Scientist: How does a small protein grip a surface where exposed hydrophobic side chains lie among arginines and backbone groups that would otherwise bond to water? That is the problem at this site on a putative transcriptional regulator, and our starting point is a 65-residue minibinder.

Target: MKALLGVISEQNLRARMLDIATGKYHPAPGEPKIWFASLNAIGQILSNDNIILLRLMARENPATISELARLAGRHVSNLSTTLKTLEGHGLVELVRKGNTVQPIARYTDFEIQVESDWLLSPSVA

Starting binder: MLSEKEYFKKQLKNILEYYGIFVSDEMLDDVYEAFKNGEIPEEKFYKTVKNTKELAKKKGFKFNQ

Computed backbone of the complex, before any changes:
């Protein structure tokens, strides 16, 4: 499962969001679906530890966050915070299973597209 | 009852989820500030929300609550 990530300057990402919000732009299926303002932002989310965590989830299929914490050797509260952050970026799905939550990795492999030409928003006539 | 800000961000998030796009909460806040400052005309935004909901209905896509 591979995610296509895009790097776009904050200014150009904002402009794209405005174009989407006003209907000027309709994202295509082949374009990056997860956008970051910088490589530094990607690095904060896709740290080595977080990639290892995503791959561990895909390999072991833990039924609960507590089980994942045991497998990862992590404290449950810290892991829950990390999983919510990853969920907020579309990298993890948190599935309610009765009284527990199952963390599911959406992606284990990543392709990063960085295009400096994104800095120039086209003029719209 | 959702505040104006929470309602705007929910509708914007629904549009983005239709396209499969994820952005940070900070970017959603920035876009809301653009909406409040008049950079996003309210009329055009809610037309886009309506049009996206119609497209989603035709494809069987369900927005999050």
């Amino acid at each position: 499962m591979k995610a296509l990530l895009g790097v776009i300057s904050e200014q150009n990402l904002r402009a794209r969001m405005l174009d989407i919000a006003t209907g000027k732009y309709h994202p295509a299926p082949g374009e990056p679906k997860i956008w970051f303002a910088s490589l530094n932002a990607i690095g904060q989310i896709l740290s080595n530890d977080n990639i290892i965590l995503l791959r561990l989830m895909a390999r072991e299929n833990p039924a609960t966050i507590s089980e994942l914490a045991r497998l990862a050797g992590r404290h449950v509260s810290n892991l829950s915070t990390t999983l919510k952050t990853l969920e907020g970026h579309g990298l993890v799905e948190l599935v309610r299973k009765g009284n527990t939550v199952q963390p599911i990795a959406r992606y284990t492999d990543f392709e990063i597209q960085v295009e400096s030409d994104w800095l120039l928003s086209p003029s719209v006539a | 009852m959702l505040s104006e800000k929470e309602y705007f961000k929910k509708q914007l998030k629904n549009i983005l989820e239709y396209y499969g796009i994820f952005v940070s909460d900070e970017m959603l806040d920035d876009v809301y500030e653009a909406f409040k400052n008049g950079e996003i005309p309210e009329e055009k935004f809610y037309k886009t929300v309506k049009n996206t909901k119609e497209l989603a209905k035709k494809k069987g896509f369900k927005f999050n609550q």

Colleague: The effect of every replacement is inferred from a prediction, so structures and outcomes alike are computed, not measured. Each mutant is compared with the parent, meaning the best design so far.

Scientist: What does Y19R do in the binder's first helix?

Colleague: Predicted affinity falls. Tyrosine lies against target H26 and P27, whereas arginine keeps only P27. Binder F22 gains a backbone hydrogen bond with target W35, but that apparently cannot make up for losing the ring.

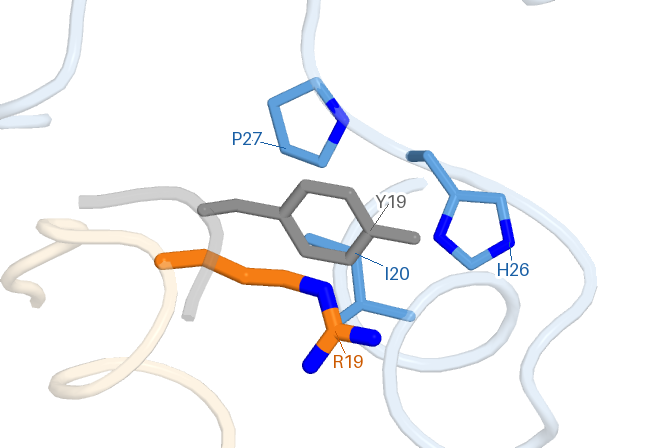
Y19R beside target I20, H26 and P27, with the old side chain gray, the new one orange and target residues blue. Throughout, dashed lines are the polar contacts of just the one model drawn; the text goes by what most predictions agree on, which may be fewer bonds.

Scientist: And T48W, in the third helix?

Colleague: The calculation disfavors it. Threonine hydrogen-bonds to the target backbone at A21 and G23. Tryptophan still touches A21 but bonds to the backbone of I20 instead, and binder Y19 loses target H26. A small polar side chain probably fits this spot better.

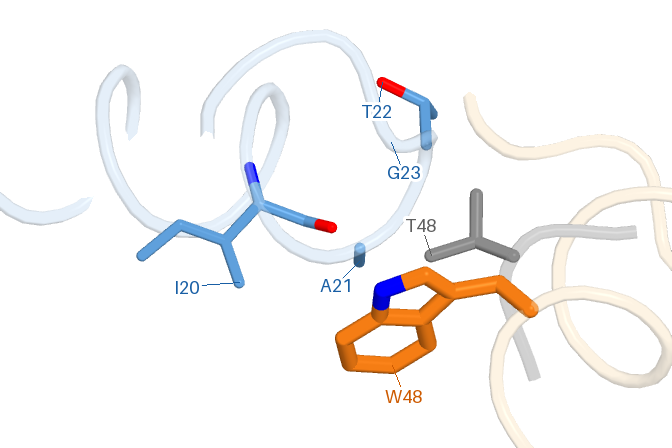
T48W with target I20, A21, T22 and G23.

Scientist: How does M27F fare in the second helix?

Colleague: Predicted affinity is essentially unchanged, so methionine stays. Phenylalanine keeps the contacts with target L13 and R14 and adds M17, while binder V31 loses M17. One hydrophobic contact seems to be traded for another.

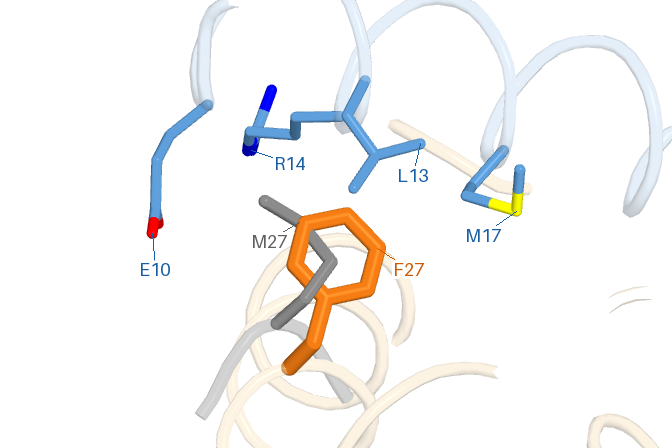
M27F with target E10, L13, R14 and M17.

Scientist: What about E39D, in the loop after that helix?

Colleague: The calculation has no real preference, and glutamate remains. Its salt bridge with target R14 disappears, as the shorter aspartate only grazes R14 and L18, while binder F22 picks up target G88. That bridge looks dispensable.

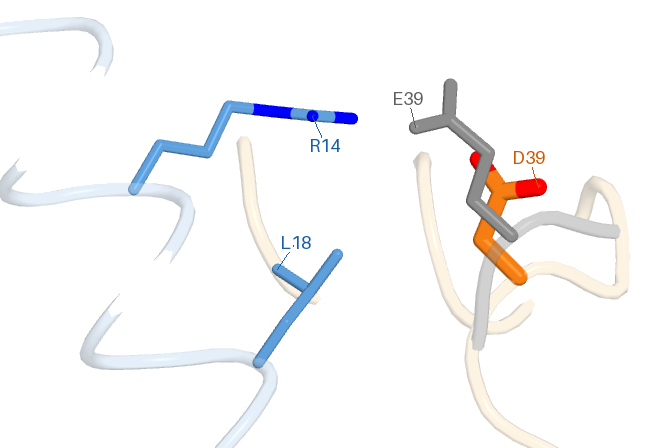
E39D near target R14 and L18.

Scientist: What happens with F22Y, in the loop between the first two helices?

Colleague: Predicted affinity holds level, so the parent stands. Tyrosine preserves the backbone hydrogen bond with target K33 and the contacts with H89 and G90. It also reaches G88 and bonds to the backbone of E87, perhaps merely replacing a bond to water.

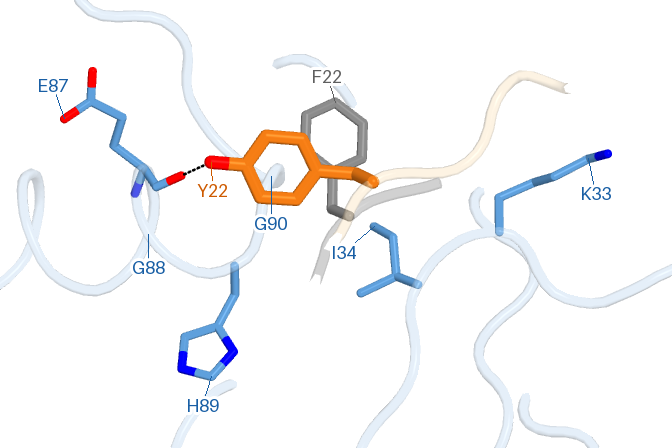
F22Y with target K33, I34 and E87 through G90.

Scientist: And A34E, in the second helix?

Colleague: It is disfavored. Alanine rests on target L18, and glutamate keeps that contact while adding a salt bridge with R14, so the contacts don't explain the result. Partly shielding a charge from water beside leucine may carry a cost.

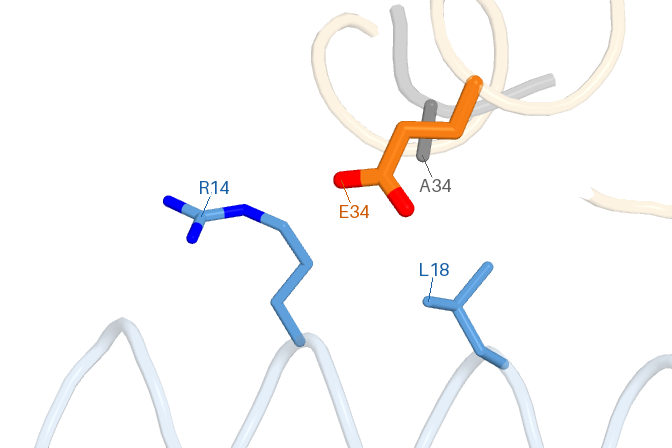
A34E beside target R14 and L18.

Scientist: What comes of I40E, in the loop before the third helix?

Colleague: Predicted affinity falls sharply. Isoleucine covers target L18, A21 and T22, but the mutant cannot be placed reliably on the target. A carboxylate is presumably a poor partner for this largely nonpolar patch.

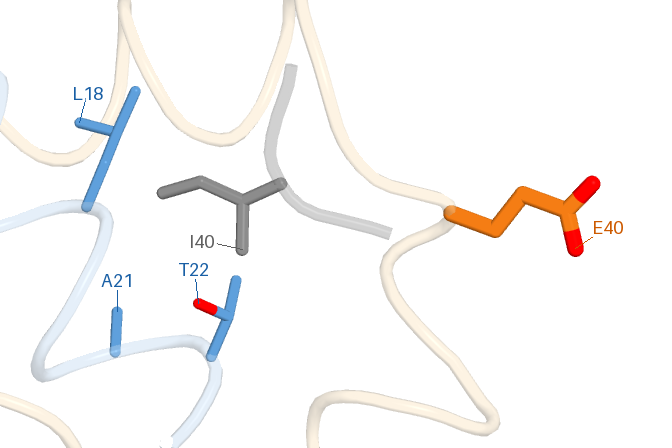
I40E laid onto the parent's pose, with target L18, A21 and T22.

Scientist: How about I15N, in the first helix?

Colleague: The calculation disfavors this mutant. Isoleucine only brushes target I20, and asparagine makes no consistent contact. So small a difference explains little, though asparagine may weaken the helix or the binder's own packing.

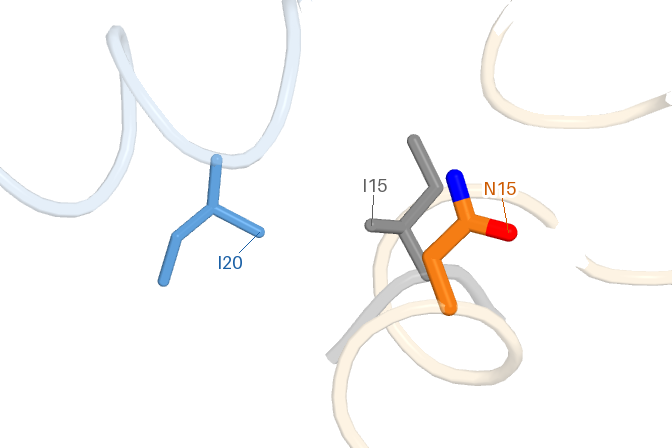
I15N near target I20.

Scientist: Back in the second helix, what does A34L do?

Colleague: It leaves predicted affinity about where it was, and alanine is retained. Leucine touches target R14 as well as the original L18. There is evidently room here, which suggests that glutamate's trouble is its charge more than its size.

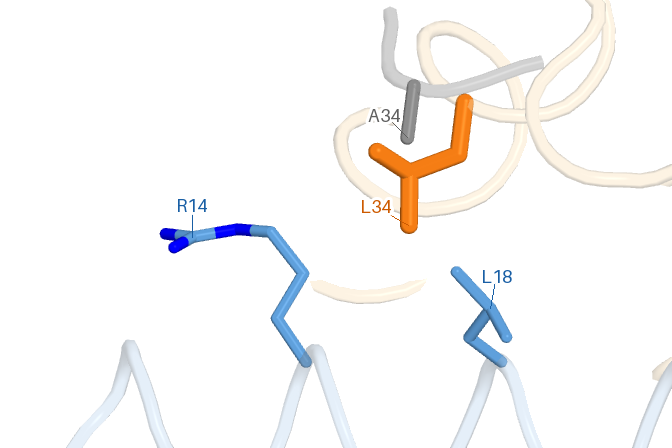
A34L beside target R14 and L18.

Scientist: And K44R, in the third helix?

Colleague: Neither residue is clearly favored, so lysine stays. Both lie against target T22, and arginine adds a hydrogen bond to its backbone. Either long, positively charged side chain appears adequate.

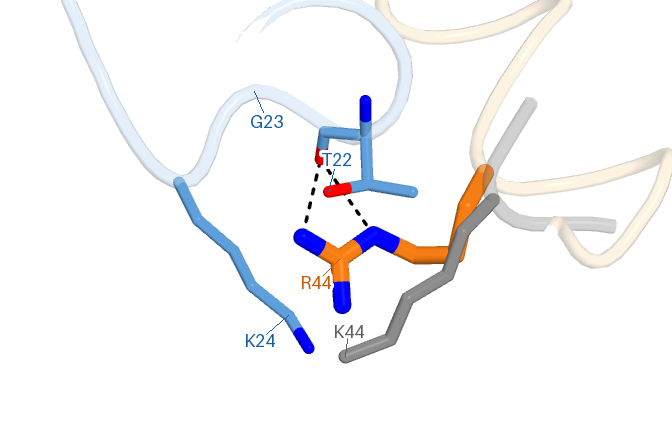
K44R with target T22, G23 and K24.

Scientist: What follows from L12K, in the first helix?

Colleague: A large fall in predicted affinity. Leucine makes only glancing contact with target A21, yet the mutant has no dependable bound arrangement. That contact hardly accounts for the loss, so I suspect leucine supports the binder's hydrophobic core, where a charge would be disruptive.

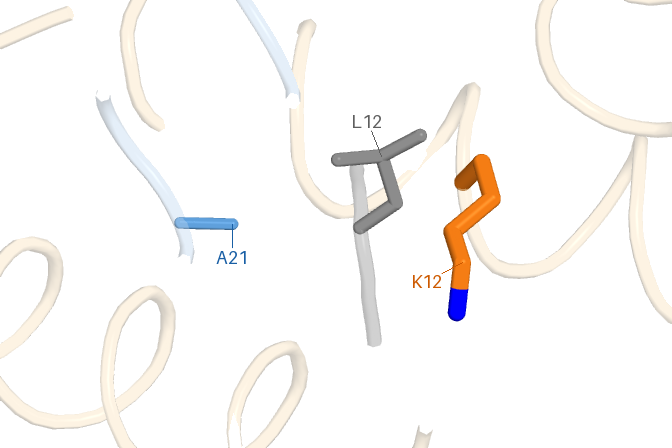
L12K near target A21.

Scientist: Returning to the first loop, how does F22L fare?

Colleague: Predicted affinity scarcely moves, and the parent is kept. Leucine retains the backbone bond with target K33 and the contact with H89, while losing G90. An aromatic ring seems optional here.

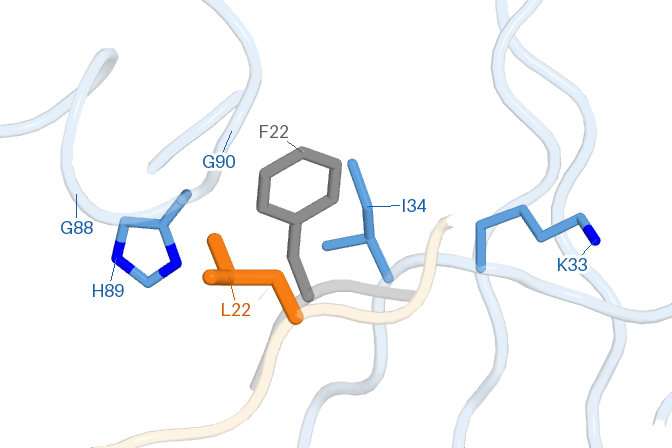
F22L with target K33, I34, G88, H89 and G90.

Scientist: And F22M at the same position?

Colleague: Again the calculation is indifferent, so phenylalanine remains. Methionine touches only target G90, giving up H89 and even the backbone bond with K33. The position seems to accept several sizable, uncharged side chains despite their different contacts.

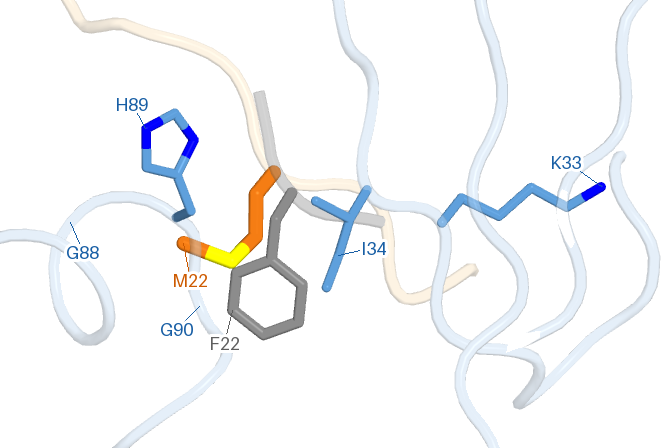
F22M with target K33, I34, G88, H89 and G90.

Scientist: What about its loop neighbor, with I21Q?

Colleague: Predicted affinity rises, and this mutant becomes the parent. Isoleucine simply leans on target P27. Glutamine keeps that contact and hydrogen-bonds to target R16, W35 and the backbone of P32, although binder I40 loses target A21. An amide can both donate and accept hydrogen bonds, which likely suits this cluster of polar groups.

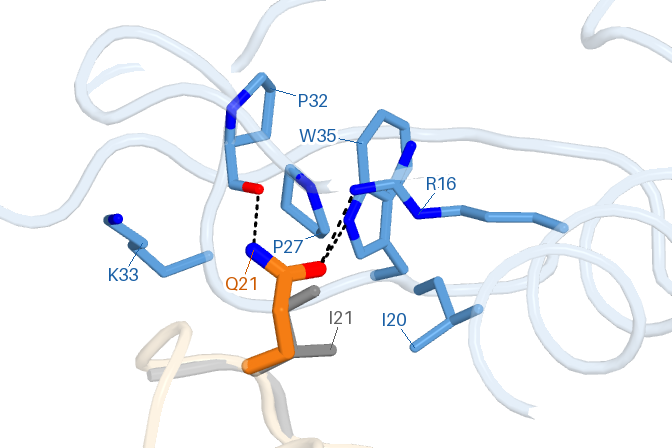
I21Q among target R16, I20, P27, P32, K33 and W35.

Scientist: With Q21 in the binder, what does E39D do in the second loop?

Colleague: Predicted affinity is still about the same, and aspartate is not adopted. It makes no lasting target contact, but binder D30 forms a salt bridge with target R14, possibly standing in for the one glutamate made. Binder F22 also gains target I34.

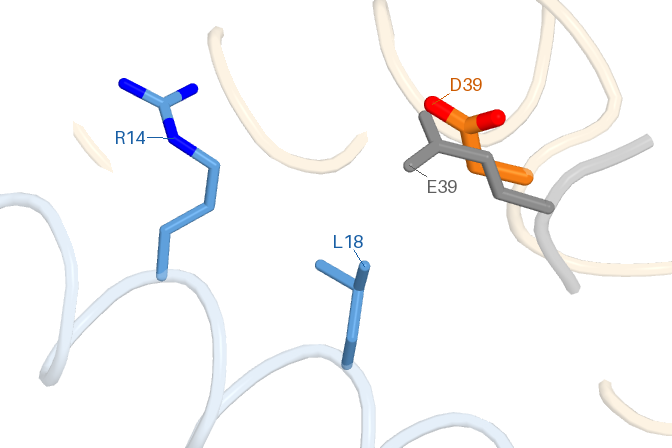
E39D alongside target R14 and L18.

Scientist: And V23I, in the first loop?

Colleague: The calculation favors it, so the parent now carries I21Q and V23I. Both valine and isoleucine sit against target M17, and the extra carbon may fill the space more snugly. Elsewhere, binder D30 pairs with target R14 and binder F22 reaches target I34, while binder V31 loses M17. Those two gains also appear in the neutral E39D mutant, so they are unlikely to be the whole explanation.

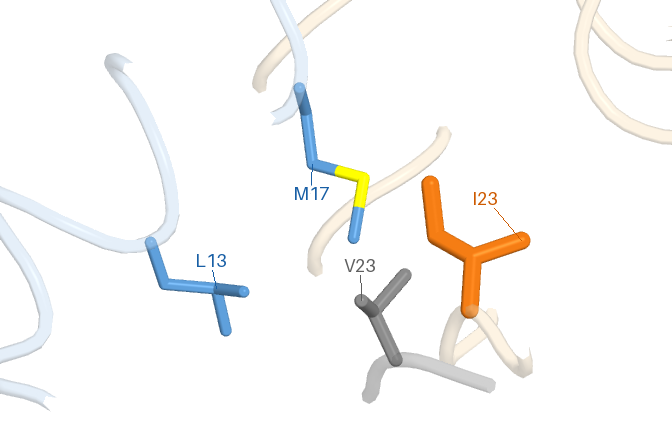
V23I beside target L13 and M17.

Scientist: On that parent, what does Y19I do in the first helix?

Colleague: Predicted affinity drops steeply. Isoleucine keeps target P27 but exchanges H26 for I20. Binder Q21 also loses its hydrogen bond to target R16, and the second helix's contacts with target M17 and L18 rearrange. The ring may help position neighboring parts of the interface.

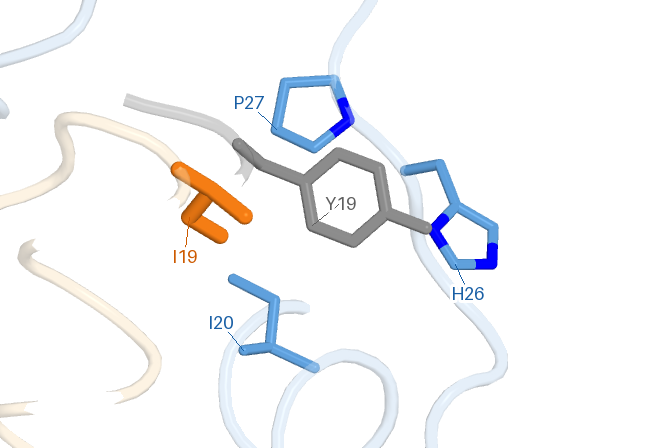
Y19I with target I20, H26 and P27.

Scientist: What about Y19M?

Colleague: It is strongly disfavored. Methionine likewise touches target I20 and P27 without H26. The second helix's contacts shift again, and binder D30 comes near the similarly charged target E10. Every replacement at this position loses H26, which suggests that tyrosine's flat ring supplies something these nonaromatic side chains cannot.

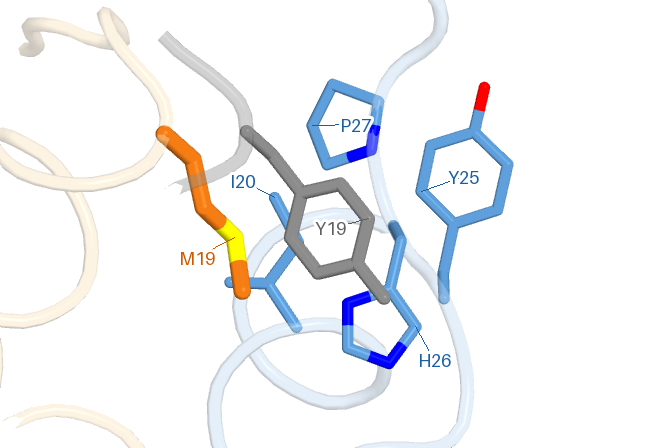
Y19M with target I20, Y25, H26 and P27.

Scientist: And E39K, in the second loop?

Colleague: Predicted affinity falls. The salt bridge with target R14 goes, and lysine finds no stable partner. Binder M27 loses target R14 and M17, and binder A34 loses target L18, though binder V31 regains M17. Since aspartate gives up the bridge without penalty, the likelier problem is a positive charge near R14.

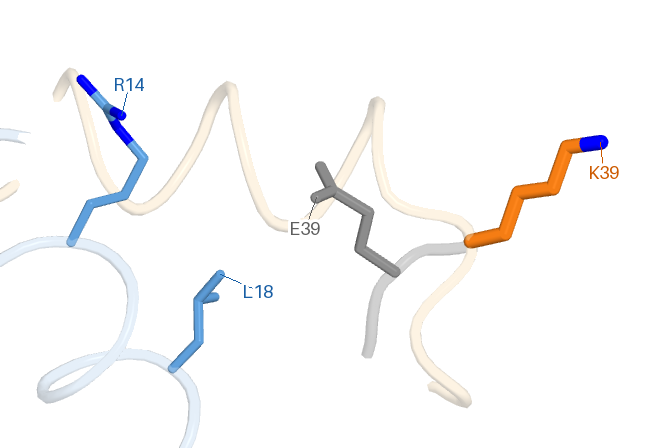
E39K near target R14 and L18.

Scientist: Which design comes out best overall?

Colleague: The one combining I21Q and V23I, whose predicted affinity is far above that of the starting binder.

Final binder: MLSEKEYFKKQLKNILEYYGQFISDEMLDDVYEAFKNGEIPEEKFYKTVKNTKELAKKKGFKFNQ

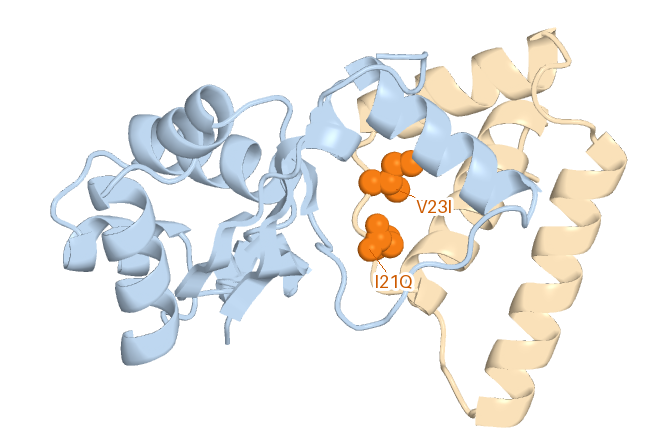
The final complex, with the target pale blue, the binder pale orange and the side chains from I21Q and V23I as orange spheres.

Scientist: So what does this target want from a binder?

Colleague: The predictions favor a hydrophobic face against target M17, L18, I20 and A21, supplied by binder residues including L12, L16, I23, V31 and I40. Beside it, they favor tyrosine at binder position 19 against target H26 and P27, and glutamine at 21 to bond with target R16, W35 and the P32 backbone. Threonine at binder position 48 suits the target backbone around A21 and G23, while the binder's acidic D30 and E39 meet target R14.

Binder positions 22, 27 and 44 tolerate similar side chains, and 34 accepts leucine, but extra contacts there bring no predicted gain. In the binder, the predictions argue against lysine at 39, glutamate at 34, asparagine at 15 and tryptophan at 48. They weigh most heavily against removing the ring at 19 or putting a charge in place of L12 or I40.